# Mutating a minibinder against an anti-sigma factor antagonist

Our target is an anti-sigma factor antagonist from Microbispora.

Target sequence: MVALMKDLRVTTNLHPPFTIITVTGELDAASQHLVREAAETPLTRPDVRLLFDLTHLDFIDSSGMDVILDCYSRLDQAGRVAVCGLSAHQQRLFDLMGITGRIPTYPTLQDALTYGAEP

Starting binder: SVEEKKKILEEIKDILFQILDNLERAKDELMEEAERRGDEEFAAEVARVYFRSVKPVVEPVMEVEKAWRELR

Here is the predicted structure of the unmutated complex.
Amino acid sequence: MVALMKDLRVTTNLHPPFTIITVTGELDAASQHLVREAAETPLTRPDVRLLFDLTHLDFIDSSGMDVILDCYSRLDQAGRVAVCGLSAHQQRLFDLMGITGRIPTYPTLQDALTYGAEP
Amino acid sequence: SVEEKKKILEEIKDILFQILDNLERAKDELMEEAERRGDEEFAAEVARVYFRSVKPVVEPVMEVEKAWRELR
Repeated sequence: MVALMKDLRVTTNLHPPFTIITVTGELDAASQHLVREAAETPLTRPDVRLLFDLTHLDFIDSSGMDVILDCYSRLDQAGRVAVCGLSAHQQRLFDLMGITGRIPTYPTLQDALTYGAEP
Repeated sequence: SVEEKKKILEEIKDILFQILDNLERAKDELMEEAERRGDEEFAAEVARVYFRSVKPVVEPVMEVEKAWRELR
């Protein structure tokens, strides 16, 4: 049984102007609470800017996408939440689900820090 | 076998993406017509119906992908 499940790993790092939430593994209904928990402290600051680094994400479903959308809704401004590091396939899923109309996505963390830091 | 099950899941996903491609093509054609007519209400309706139609197809794609990953 142990080899059949990957743990989701979530880390939070301050990299002004962003708080970067890095997610590794499988983000789904069973694991999404770990990302919600990691976001709780940053979200107490209404001027926070969240960047979800999904470069090492292996899988995401609609439950995982809802976490990101809920953070967007709580910060109530399009420029306060961004995502980076999606694979081409994951990017297509985000596009199809309508997420990219509200939340900017960047190919890499470096692109997000360069282009996403503009006020 | 695991390989046979993976092949079936891939075939299902291929069909789902064919449906998504067709929905996008239909949406693009209707948007072009709306733009030619200057009918902004129709364009908004096309967009609304498109996203409502796409979401229930994308959800099974992700379910199939999860099932595929769980086969080892």

Every structure and binding outcome we discuss is computed, not measured.

## Trial 1: V54I+E70R

We begin with V54I+E70R, whose predicted binding is weaker than that of the parent, our best design so far. On the binder's second helix, Ile54 rests against the target's Leu96 just as valine does. Arg70 adds a salt bridge to the target's Glu26, so the contacts don't explain the loss.

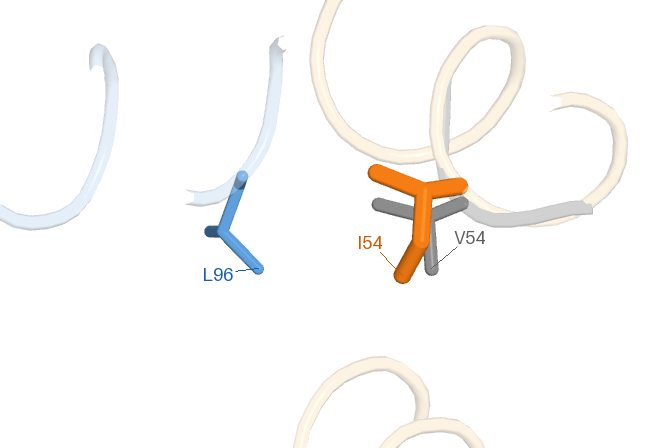
V54I beside the target's Leu96, with the old side chain gray, the new one orange and target residues blue. Dashes in these pictures mark polar contacts in a single prediction; the discussion ignores those that don't recur across predictions.

## Trial 2: F17W+F51M+E65D+R72H

Next to the parent, F17W+F51M+E65D+R72H is predicted to bind worse. On the first helix, Trp17 extends beyond the target's His89 and Arg92 to Leu93 and Leu96. Met51 settles against the target's Met97, while His72 makes no lasting contact. The shorter Asp65 gives up glutamate's hydrogen bond to the target's His89, but we can't single out a cause.

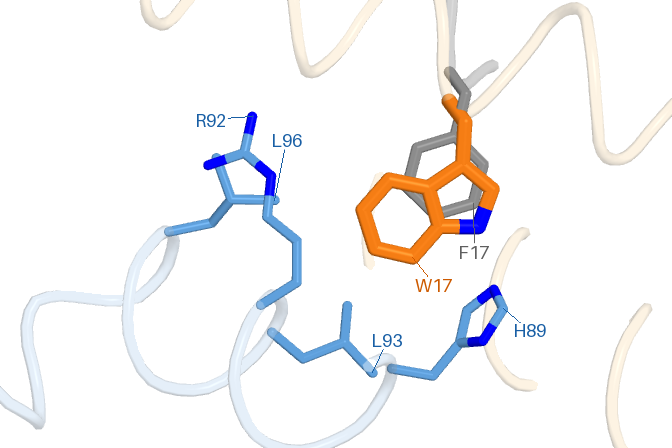
F17W with the target's His89, Arg92, Leu93 and Leu96.

## Trial 3: E65K+E70R

The computed effect of E65K+E70R is severely detrimental. Both mutations turn a negative charge positive. In the parent, Glu65 hydrogen-bonds to the target's His89 and Glu70 has no steady partner. The variant has no reliable bound arrangement to inspect.

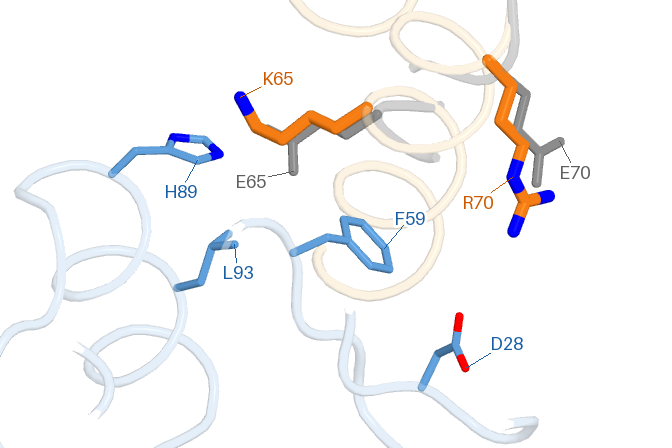
E65K+E70R laid onto the parent's pose, with the target's Asp28, Phe59, His89 and Leu93.

## Trial 4: E63A+E65K

All told, E63A+E65K is expected to bind far more weakly, and again its placement is uncertain. The parent's Glu63 has no stable contact to lose, so suspicion falls on the mutation shared with the previous trial.

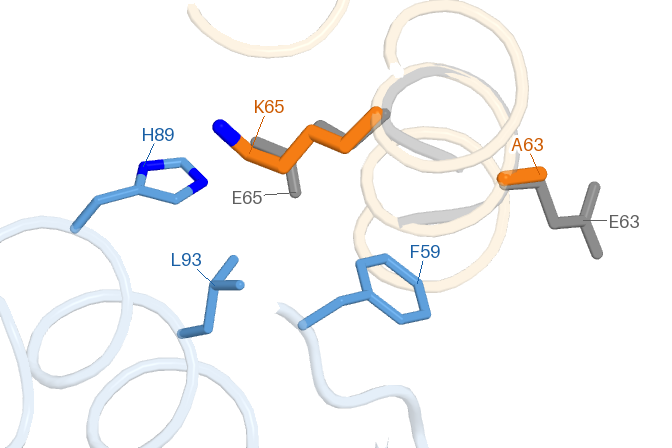
E63A+E65K laid onto the parent's pose, near the target's Phe59, His89 and Leu93.

## Trial 5: E65K

Now we have E65K alone, and its predicted binding is far weaker than the parent's. This one mutation is enough to leave the docking uncertain. A plausible reading is that a long, positive side chain is unwelcome beside the target's His89, on a helix that also carries Arg92.

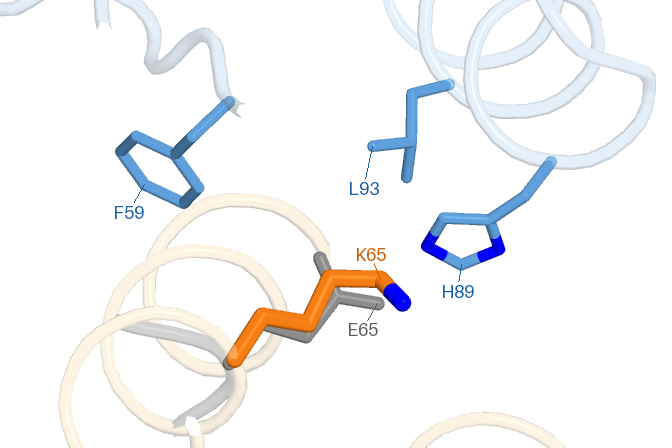
E65K laid onto the parent's pose, with the target's Phe59, His89 and Leu93.

## Trial 6: E24L+V54I+M62F+E70R

Compared with the parent, E24L+V54I+M62F+E70R binds better in the prediction, and it becomes the new parent. Where Glu24 has no steady partner, leucine reaches the target's Leu96, which the binder's Phe17 and Leu20 now touch too. Ile54 shifts to the target's Met97, and Arg70 stays free.

Phe62 keeps methionine's contacts with the target's Asp61, Ser62 and Met65, and trades Leu93 for Ile60. Burying more nonpolar surface probably helps. Since V54I+E70R loses ground by itself, the gain seems to need E24L, M62F or both.

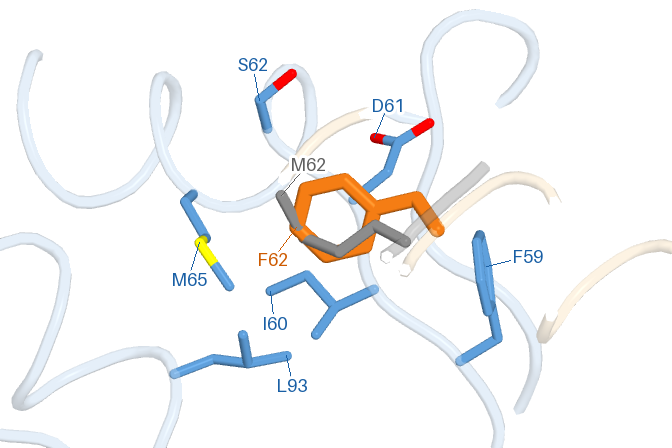
M62F among the target's Phe59, Ile60, Asp61, Ser62, Met65 and Leu93.

## Trial 7: D21L

The effect of D21L on modelled binding is unfavorable. The binder's Asp21, on the first helix, forms a salt bridge with the target's Arg92, and leucine finds nothing to replace it. This spot appears to want a complementary charge.

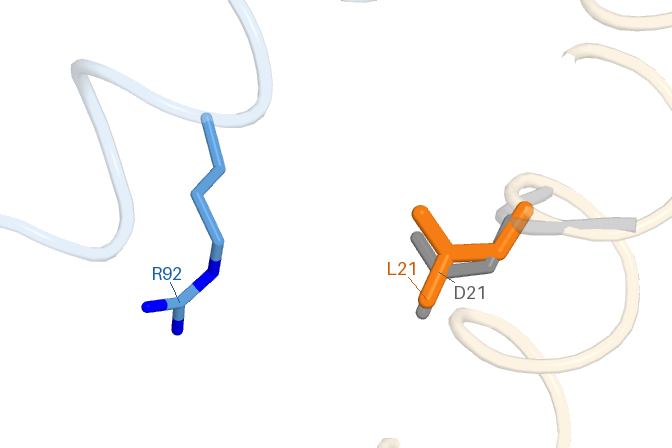
D21L beside the target's Arg92.

## Trial 8: S53A

Overall, S53A is predicted to bind about as well as the parent, which we keep. Neither serine nor alanine engages the target from this second-helix position. The binder's Glu65 also lets go of the target's His89, suggesting that this hydrogen bond is dispensable.

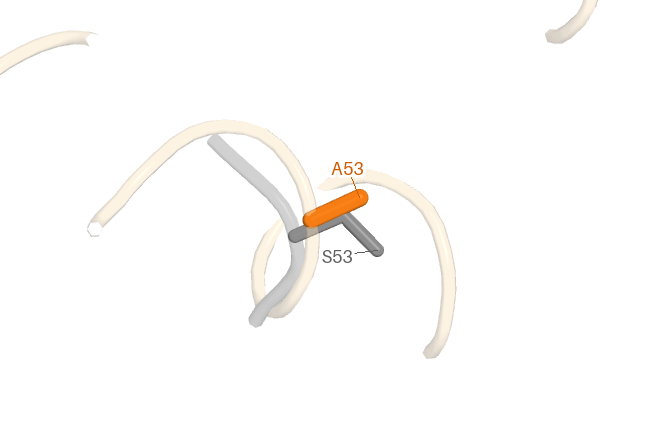
S53A, with no target residue close enough to draw.

## Trial 9: F17Y+E59Q

For F17Y+E59Q, computed binding is weaker than the parent's. Tyr17 keeps the ring's packing and adds a hydrogen bond to the target's His89. Gln59 only grazes the target's Ser62, where glutamate makes a hydrogen bond, and the binder's Ile54 leaves the target's Met97. The exchange may be a poor one, though we can't separate the mutations.

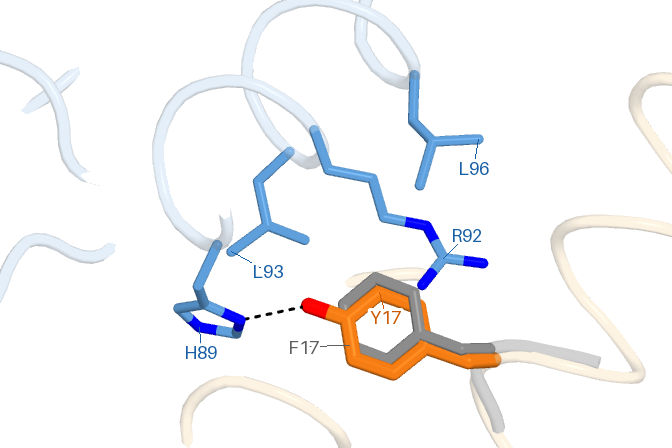
F17Y with the target's His89, Arg92, Leu93 and Leu96.

## Trial 10: R70K

Beside the parent, R70K is expected to bind about equally well, so arginine stays. The swap preserves the charge near the end of the second helix, and neither side chain holds the target steadily. A new salt bridge from the binder's Lys66 to the target's Asp61 brings no evident benefit.

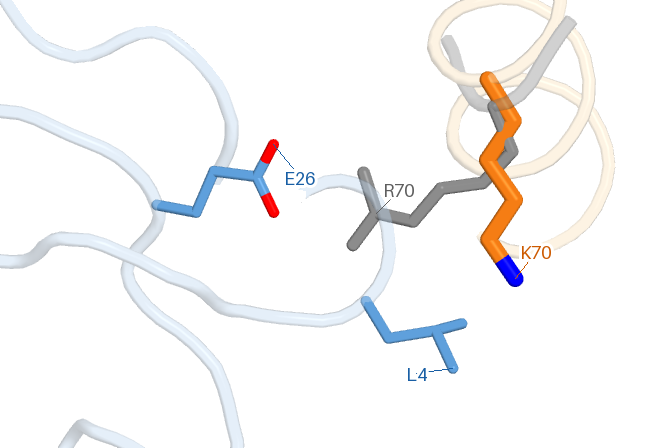
R70K near the target's Leu4 and Glu26.

## Trial 11: F62M+R69L

The predicted effect of F62M+R69L is detrimental. Met62 lacks the ring's contact with the target's Ile60. Leu69 still leans on the target's Phe59, but gives up arginine's salt bridge to Glu26 and hydrogen bond to the backbone of Asp58. This trial alone can't tell us which change matters.

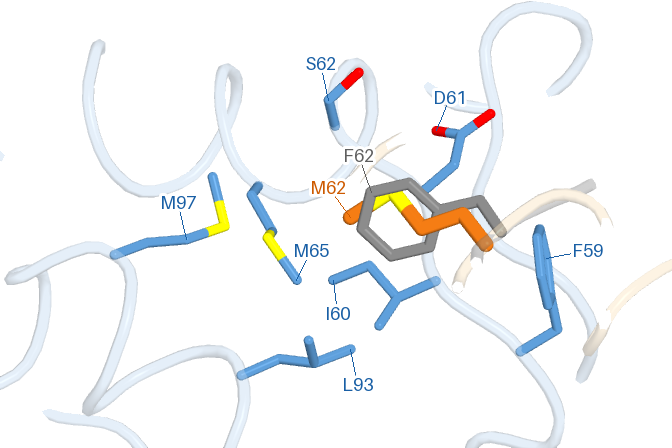
F62M with the target's Phe59, Ile60, Asp61, Ser62, Met65, Leu93 and Met97.

## Trial 12: V58F

On balance, V58F binds far more weakly in the model. Midway along the second helix, valine touches the target's Met97, while phenylalanine also reaches Leu93 and Leu96. But the binder's Leu20, Phe51 and Ile54 all lose their contacts. The ring is probably too bulky, wedging its neighbors off the surface.

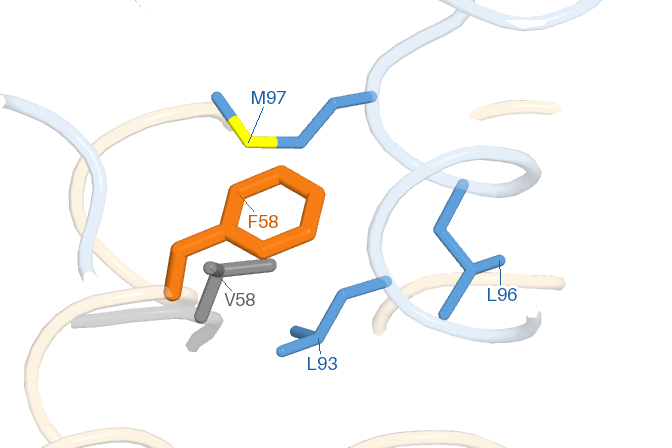
V58F against the target's Leu93, Leu96 and Met97.

## Trial 13: D28N+V61I+F62M+R69L

With D28N+V61I+F62M+R69L, predicted binding is far weaker than the parent's. Met62 again misses the target's Ile60, and Leu69 lacks arginine's polar bonds. The drop exceeds that of F62M+R69L, implicating the added pair. The binder's position 28 has no steady contact either way, while Ile61 meets the target's Leu93 as valine does. Crowding there is possible, but unproven.

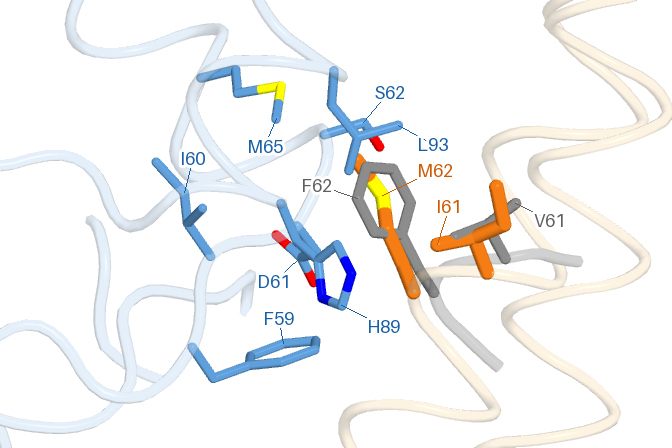
F62M and V61I with the target's Phe59, Ile60, Asp61, Ser62, Met65, His89 and Leu93.

## Trial 14: I54M+E65K

Relative to the parent, I54M+E65K is predicted to bind far worse. It replaces isoleucine facing the target's Met97 and glutamate facing Phe59 and His89. As with every Lys65 variant so far, no dependable complex emerges, so we learn little about Met54.

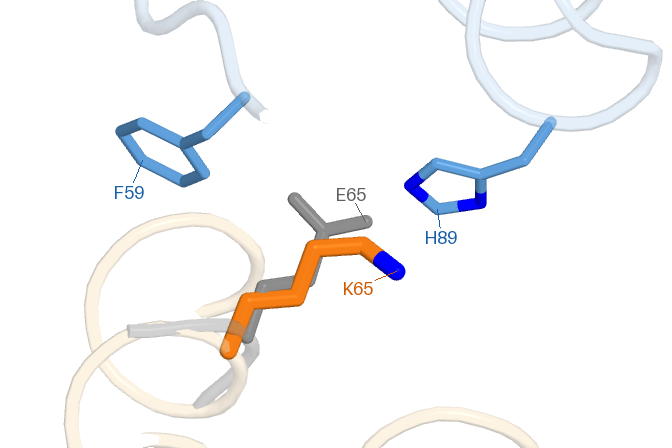
E65K laid onto the parent's pose, beside the target's Phe59 and His89.

## Trial 15: R69L

The computed effect of R69L alone is favorable, and this variant becomes the parent. Leucine gives up the polar bonds to the target's Glu26 and Asp58 but keeps its Phe59 contact. The binder's Val58 gains the target's Leu93, while Glu65 releases His89.

Exposed polar bonds compete with water, so a compact nonpolar partner for the target's Phe59 may be worth more. We can also now trace the loss with F62M+R69L to removing the binder's Phe62.

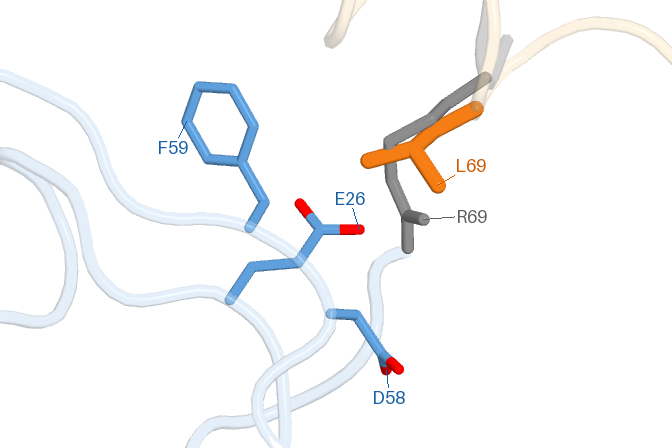
R69L with the target's Glu26, Asp58 and Phe59.

## Trial 16: L20G+P60R

All told, L20G+P60R is predicted to bind more strongly, and we carry it forward. Gly20 hardly reaches the target's Leu96, where leucine makes contact, and neither proline nor arginine at binder position 60 engages the target.

The new contacts arise nearby: the binder's Ile54 moves from the target's Met97 to Leu96, Val58 also gains Leu96, and Phe62 gains Leu93. Glycine may make room, or removing proline may relax the second helix; neither mutation is tested alone.

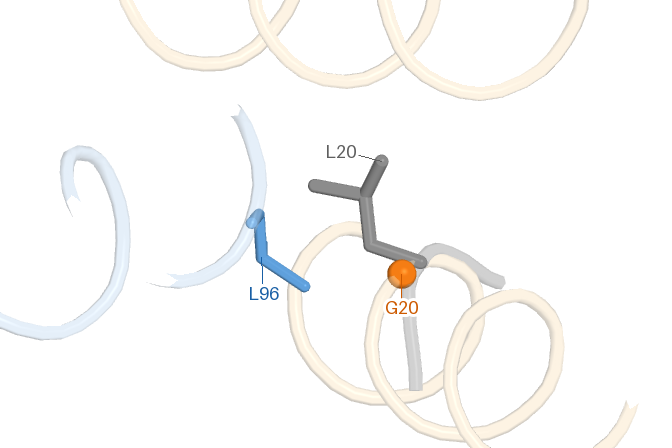
L20G beside the target's Leu96.

## The resulting binder

That variant is the best overall, combining L20G+E24L+V54I+P60R+M62F+R69L+E70R. Its predicted binding is far stronger than the starting design's, and the interface is modelled with confidence.

Final binder: SVEEKKKILEEIKDILFQIGDNLLRAKDELMEEAERRGDEEFAAEVARVYFRSIKPVVERVFEVEKAWLRLR

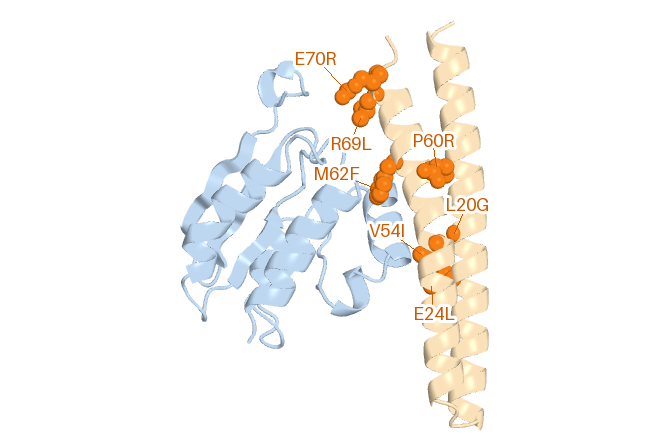
The final complex, with the target pale blue, the binder pale orange and the side chains that differ from the start as orange spheres.

## What this target wants

The predictions favor a closely fitted nonpolar core. The binder's Phe17, Leu24, Phe51, Ile54, Val58 and Val61 cover the target's Leu93, Leu96 and Met97. At binder position 62 they prefer phenylalanine to methionine, lying across the target's Phe59 to Ser62, Met65 and Leu93. At position 69 they prefer leucine to arginine, against the target's Phe59.

Around that core, they favor an acidic residue at binder position 21 for the target's Arg92. The final model also pairs the binder's Glu59 with the target's Ser62, and its Lys66 with the target's Glu26 and Asp28, though neither is tested alone. Binder positions 53 and 70 tolerate the conservative swaps tried.

Above all, the predictions argue against lysine at binder position 65, where glutamate stays, and against a bulky ring at position 58. Extra contacts seem to help only when the surrounding side chains still fit.